# Reworking a minibinder against a DUF6881 protein

Let's begin with the surface that the binder covered. Our target was a DUF6881 domain-containing protein from Actinomycetes, and the site was a patch of aromatic and aliphatic side chains spread over strands and neighbouring loops, bordered by glutamates. A helical minibinder of 66 residues laid its third helix across this patch, with its second and fourth helices also reaching the target.

Here is the target: MRYVKVAWEHESPDEPVLFLSELDADGYETRKVQFYRDGRAEWADETRENEAVGLAEIPLPRSLNEILGQPEFDAQVIDPAEFECAWQQARTNH

And here is the starting binder: MERIKKMSMKQRKKLFHEALRELREKAKDRELVEFYEFALFVTGGNSPLIIHQLIKAIEEVERENQ

Predicted starting complex, target first:
Amino acid sequence: MRYVKVAWEHESPDEPVLFLSELDADGYETRKVQFYRDGRAEWADETRENEAVGLAEIPLPRSLNEILGQPEFDAQVIDPAEFECAWQQARTNH
Amino acid sequence: MERIKKMSMKQRKKLFHEALRELREKAKDRELVEFYEFALFVTGGNSPLIIHQLIKAIEEVERENQ
Repeated sequence: MRYVKVAWEHESPDEPVLFLSELDADGYETRKVQFYRDGRAEWADETRENEAVGLAEIPLPRSLNEILGQPEFDAQVIDPAEFECAWQQARTNH
Repeated sequence: MERIKKMSMKQRKKLFHEALRELREKAKDRELVEFYEFALFVTGGNSPLIIHQLIKAIEEVERENQ
């Protein structure tokens, strides 16, 4: 499993500002947490989605380095422990 | 943008995929296409904000291709 965190720069109160993903060996998302500017969290796994959040239907694109030159998204690889903290927070504050 | 916000998640995903297909066909800049492919992964194609941006990007590409 790989873990990725993506920050999204925008001014909307209705769109997430932070995404955390658990990825399988093929790059497909198996768990996801997203956070909004006000601290709300939404989460999804392979058995659950709602109108706010669902798992990515494509694998993580190979072109991450090309995204790093863009000011809107900032992606980084993270440790499993950081993901699990966010996951438990989202599930508790749901 | 208000029309996109009123769509269901299924409708927004469909619109994103159709729009991304159009961008792939028309855009000369591969980095632009790759940005929206990454955005599809991150947002699942469900974000009204990203969909609005994608539609505007297609309009700009069409204008540049004239």

Every structure I describe, and every gain, loss or tie, was computed rather than measured. Each step mutated the best design so far, which I call the parent, and was judged against it.

## Step 1: F38->R and F41->M

Both phenylalanines sat on binder helix 3. F38 lay against target V6, P61, L64, I67 and F73, and F41 against target L23, A56 and the stretch from I58 to P61. According to the prediction, the double mutant bound far worse than the parent.

R38 hydrogen-bonded to the backbone of target E66 but kept only I67 of its old partners, while M41 kept only target I58 and P61. New contacts elsewhere apparently could not repay the lost hydrophobic burial, though we cannot divide the blame between the mutations.

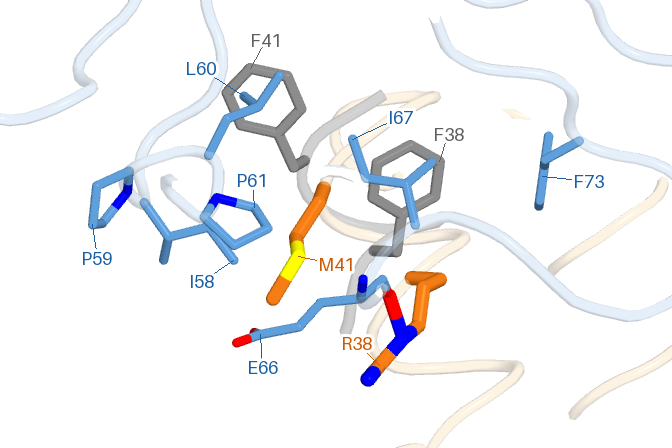
Binder F38->R and F41->M near target I58, P61, E66 and I67, with old side chains gray, new ones orange and target residues blue. Each close-up shows one of several predicted models, with close polar atoms joined by dashes; the text goes by what most predictions agree on, which may be fewer bonds.

## Step 2: A19->L

A19, on binder helix 2, had no lasting contact with the target. Following A19->L, predicted binding was essentially unaltered. Leucine found no partner on the target either, so its extra bulk probably lay outside the interface, and the parent stayed.

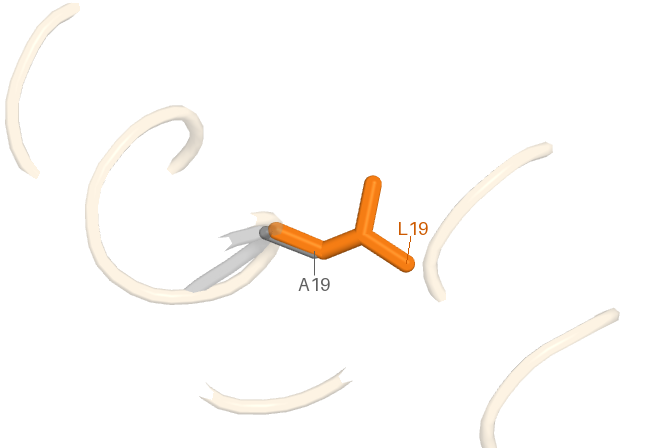
Binder A19->L, with no target residue near enough to be drawn.

## Step 3: F41->Q and V42->A

Binder F41 rested on target L23 and the loop around I58. Its neighbour V42 touched target V6, F19 and F73, and its backbone hydrogen-bonded to target K32. Together, the mutations rendered the binder far less potent in the prediction.

Q41 made a hydrogen bond to target E29 but let go of L23, P59 and P61, and A42 kept only the backbone bond. A polar contact was presumably poor compensation for so much nonpolar packing.

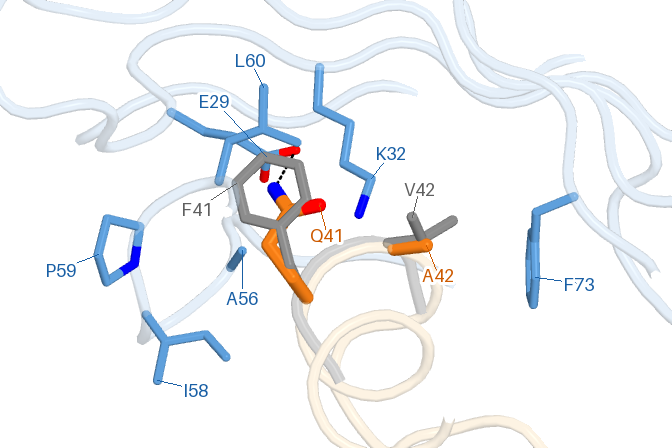
Binder F41->Q and V42->A with target E29, K32, I58, L60 and F73.

## Step 4: S47->L

S47, in the binder loop before helix 4, touched target W8 and hydrogen-bonded to target E15. The leucine variant was predicted to bind worse than the parent.

L47 reached target W8, P16 and F19, but the hydrogen bond was gone, and binder T43 lost touch with W8. My reading is that a small hydroxyl able to pair with a carboxylate suited this loop better than added hydrophobic bulk.

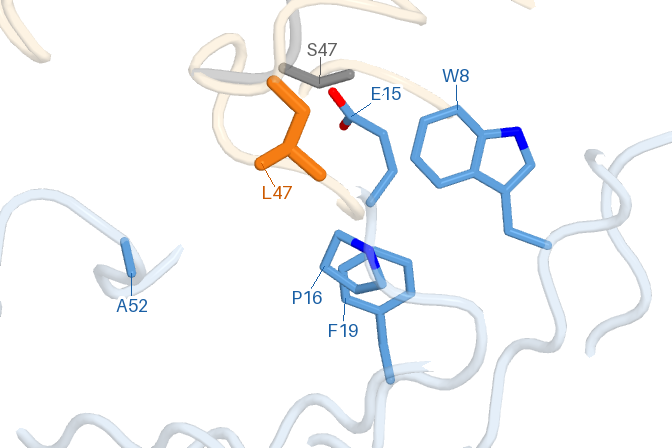
Binder S47->L with target W8, E15, P16 and F19.

## Step 5: S8->D and E34->D

Binder S8, in a loop, only grazed target E51, and E34 on helix 3 only grazed target S63. Following both mutations, computed binding was about the same. D8 remained marginal, while D34 settled against target S63. Both positions seemed too peripheral for these changes to matter, and neither mutation was kept.

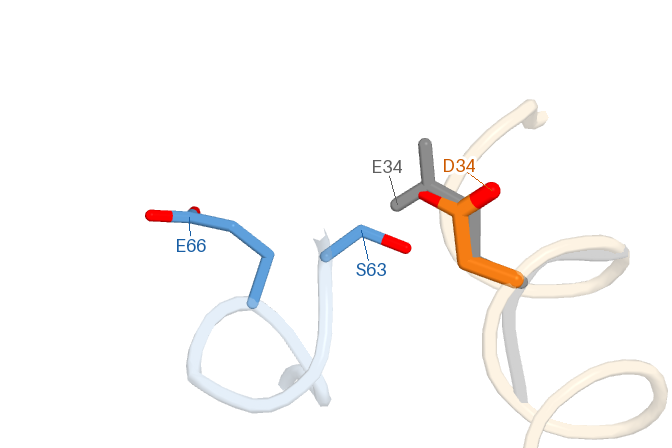
Binder E34->D with target S63 and E66.

## Step 6: F41->Y

This mutation added a hydroxyl to the binder ring that lay among target L23, A56 and I58 through P61. It left the binder neither more nor less potent in the prediction.

Y41 held all those partners, added target E29 and L64, and hydrogen-bonded to the backbone of target G27, while binder F35 and Q53 lost contact with target E72. The ring probably did the main work in either residue. The parent kept phenylalanine.

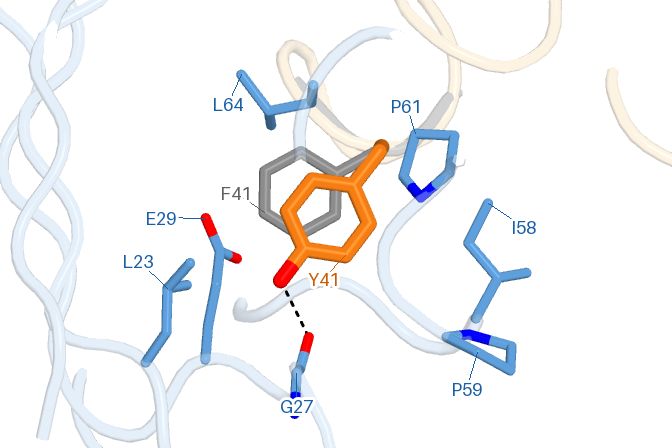
Binder F41->Y with target L23, G27, E29, I58 and P61.

## Step 7: F41->V

Here the same binder ring, spanning target L23 and the I58 loop, gave way to a short, branched side chain. According to the prediction, this variant bound worse than the parent.

V41 touched target A56, I58 and L60 and made a backbone hydrogen bond to K32, but missed L23 and both prolines. Binder A39 and V42 also came away from target F73. Set beside tyrosine, this suggests that the position needed a ring's reach as well as hydrophobicity.

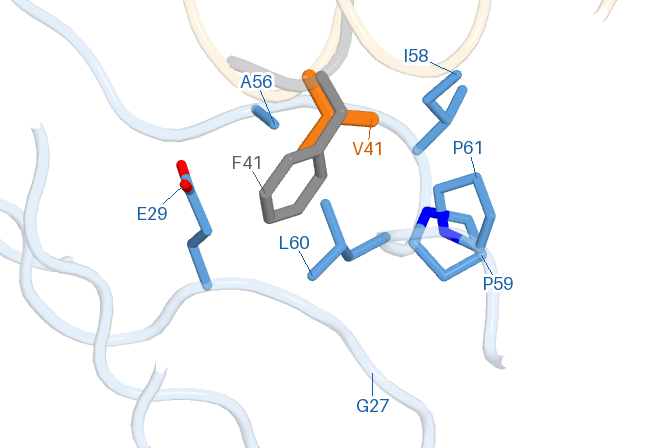
Binder F41->V with target A56, I58, P59, L60 and P61.

## Step 8: L40->R

L40, on binder helix 3, leaned on target I58. Following L40->R, predicted binding was reduced. Arginine still touched I58, so the contacts alone did not explain the loss. Placing a charge beside a nonpolar side chain may have carried a cost.

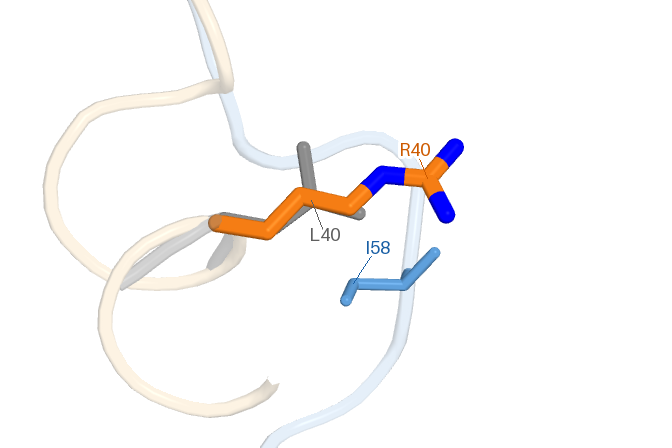
Binder L40->R with target I58.

## Step 9: I50->M

I50, on binder helix 4, sat against target W8. Methionine rendered the binder more potent in the prediction, and this design became the parent.

M50 kept W8 and also reached target F73, while binder F38 gained target L60. Methionine is longer and more flexible than isoleucine, and its sulfur sits well against aromatic rings, which plausibly let it bridge the two.

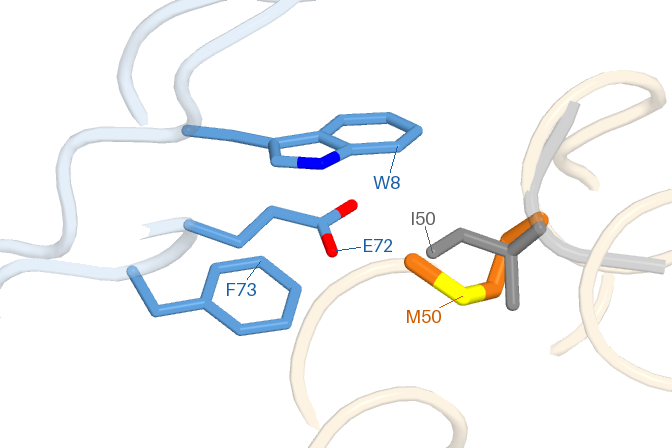
Binder I50->M with target W8, E72 and F73.

## Step 10: M9->W and K13->Y

Now to binder helix 2, where M9 touched target E51 and V53 and made a backbone hydrogen bond to E51, and K13 formed salt bridges with target E49 and E57. The double mutant was computed to bind far worse than the parent.

W9 merely rested against E51, and Y13 touched and hydrogen-bonded to E57. Losing the salt bridges and the backbone bond on this acidic edge was a likely cause, although neither mutation was tried alone.

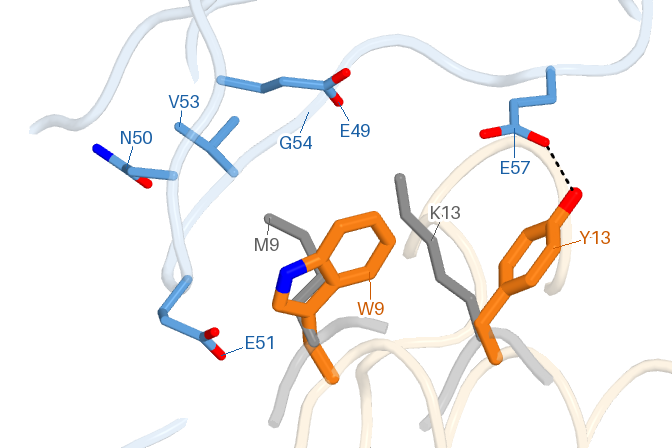
Binder M9->W and K13->Y with target E49, E51, V53 and E57.

## Step 11: H17->F and G44->A

Binder H17, on helix 2, just brushed target E57, and G44, in the loop after helix 3, just brushed target K32. Following these mutations, predicted binding was enhanced, and both joined M50 in the parent.

F17 lay against target I58, while A44 lightly met target K32, G54, L55 and A56. The ring may have extended the hydrophobic interface, and the methyl may have filled a gap or steadied the loop. We cannot credit either separately.

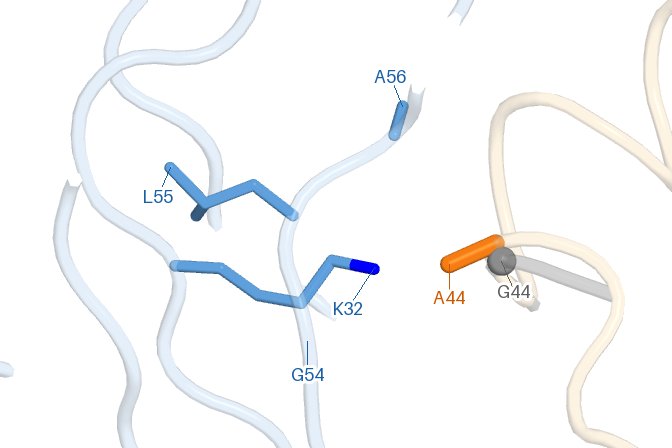
Binder G44->A with target K32, G54, L55 and A56.

## Step 12: L40->R

In this parent, binder L40 still touched target I58, now alongside binder F17. Arginine rendered the binder far less potent in the prediction.

This time R40 held no stable contact with the target. The loss in both backgrounds suggests that the surface around I58 favored a nonpolar neighbour at this position.

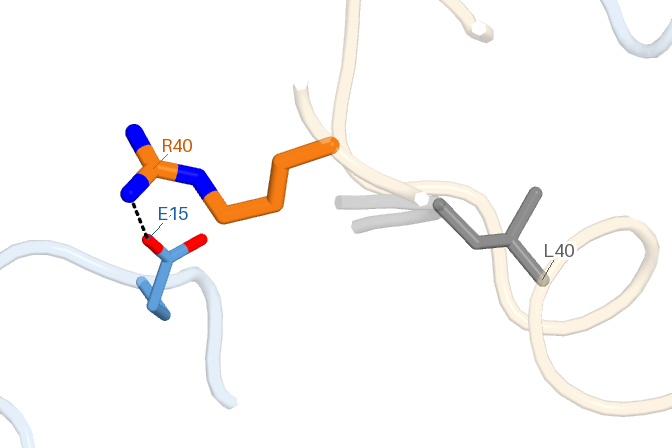
Binder L40->R with target E15, the old binder laid onto the new pose.

## Step 13: Q53->R

Q53, on binder helix 4, made only glancing contact with target E72 in this parent. According to the prediction, the arginine variant bound about as well as the parent, and it was not carried forward.

R53 formed a salt bridge with E72, and binder K13 gained a hydrogen bond to the backbone of target L55. Ion pairs at an interface's rim often earn little, because water already serves both charges well, and that may have applied here.

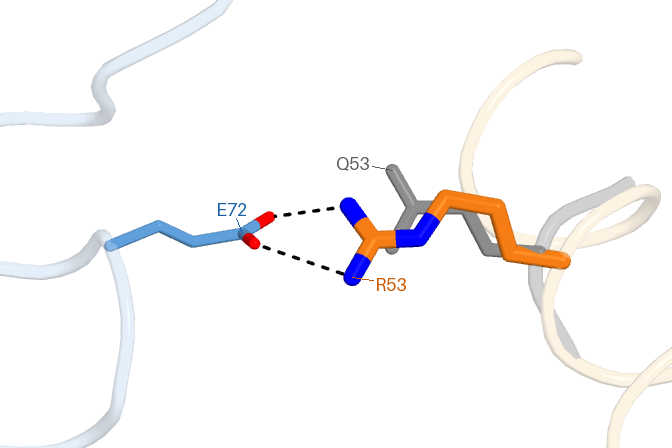
Binder Q53->R with target E72.

## Step 14: M50->L and Q53->V

On the same helix, binder M50 bridged target W8 and F73, while Q53 skimmed target E72. Following the two mutations, modelled binding was greatly reduced.

L50 touched only W8, V53 had no lasting partner, and binder S47 and K13 lost packing against target W8 and E57, respectively. Leucine, like the original isoleucine, fell short of F73. That fits the bridging idea, but valine, a poor helix former, could also have contributed.

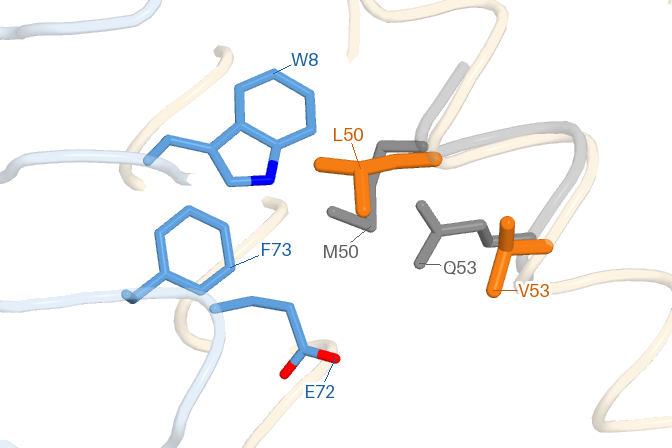
Binder M50->L and Q53->V with target W8, E72 and F73.

## Step 15: M9->R

Binder M9 lay along target E49, E51 and V53, with its backbone bonded to E51. Arginine made the binder neither more nor less potent in the prediction, so methionine stayed.

R9 preserved that bond, formed a salt bridge with target E49 and hydrogen-bonded to the backbone of target N50. However, it gave up V53, and binder K13 lost its own bridge to E49. The gains and losses probably cancelled.

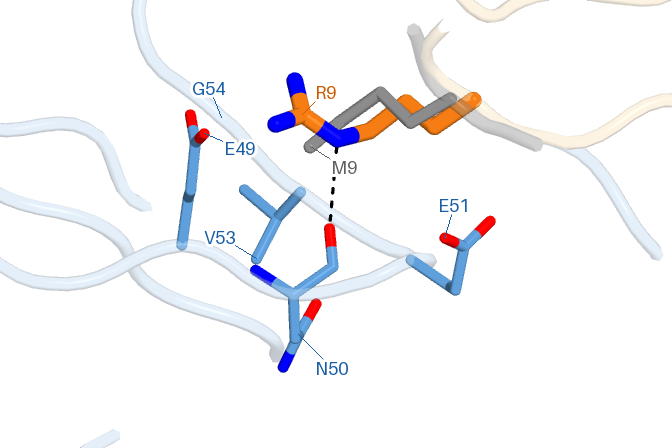
Binder M9->R with target E49, N50, E51 and V53.

## Step 16: R12->A

R12, on binder helix 2, hydrogen-bonded to the backbone of target E51. The alanine variant was predicted to bind worse than the parent.

A12 no longer engaged the target, and binder S47 lost its packing against target W8. The long, positive side chain had likely helped tether helix 2 to the acidic loop.

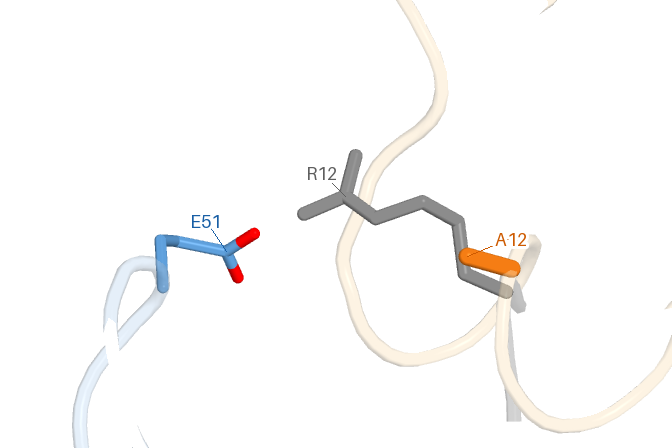
Binder R12->A with target E51.

## Step 17: F35->I

F35, on binder helix 3, covered target P71, E72 and F73. Following F35->I, computed binding was reduced.

I35 touched only target Q70, and binder V42 lost target F73. A broad, flat ring apparently fitted this loop better than a compact, branched side chain.

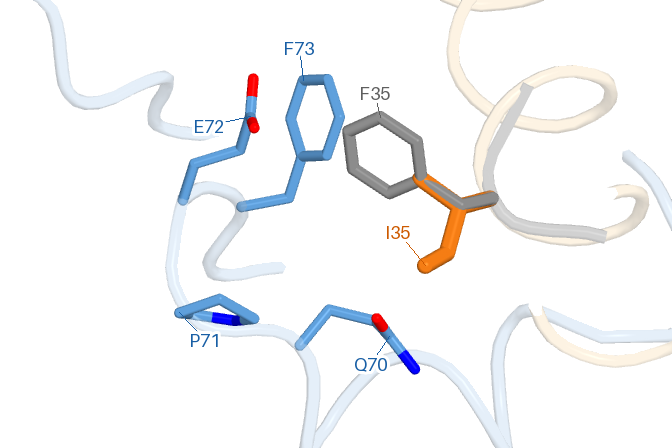
Binder F35->I with target Q70, P71, E72 and F73.

## Step 18: K13->R

Binder K13 formed salt bridges with target E49 and E57 and lay against the latter. Arginine rendered the binder more potent in the prediction, and the mutation was kept.

R13 retained those contacts and added a hydrogen bond to the backbone of target L55, while binder F17 gained target E57. The branched guanidinium group probably helped by serving the carboxylates and the backbone at once.

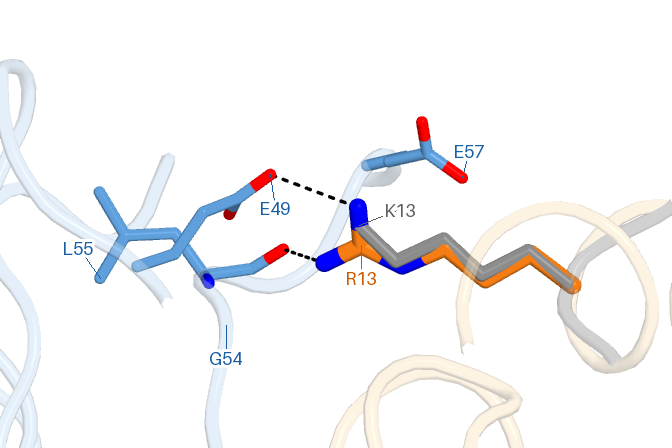
Binder K13->R with target E49, G54, L55 and E57.

## The resulting design: K13->R, H17->F, G44->A and I50->M

That design was the best overall. It was predicted to bind far better than the starting binder, and its interface was modelled with confidence.

Here is its sequence: MERIKKMSMKQRRKLFFEALRELREKAKDRELVEFYEFALFVTAGNSPLMIHQLIKAIEEVERENQ

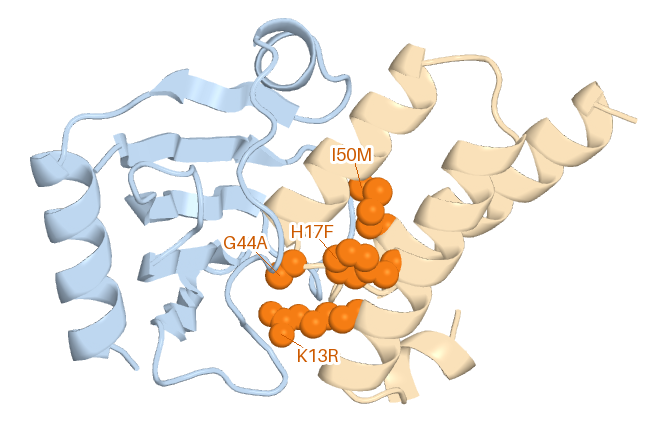
The whole final complex, with the target pale blue, the binder pale orange and the side chains that differ from the start as orange spheres.

## What this target wants from a binder

So what should you take away? The predictions favored a hydrophobic centre on binder helix 3, with phenylalanine or tyrosine at 41, phenylalanine at 35 and leucine at 40. Binder F38 and V42 belonged to that centre too, although each was changed only in a pair. On helix 4, they favored methionine at 50, long enough to span target W8 and F73. Binder F17 and A44 were favored together.

Around that centre, the predictions favored polar side chains matched to the target's acidic loops: arginine at binder positions 12 and 13, and serine at 47 facing target E15. Binder positions 9 and 53 tolerated arginine, but the new salt bridges brought no predicted gain.

They argued against shrinking the central hydrophobic residues, putting charged or amide side chains in their place, and swapping binder positions 9 and 13 together for aromatics. Whenever a mutation offers you a new contact, ask which existing ones it gives up.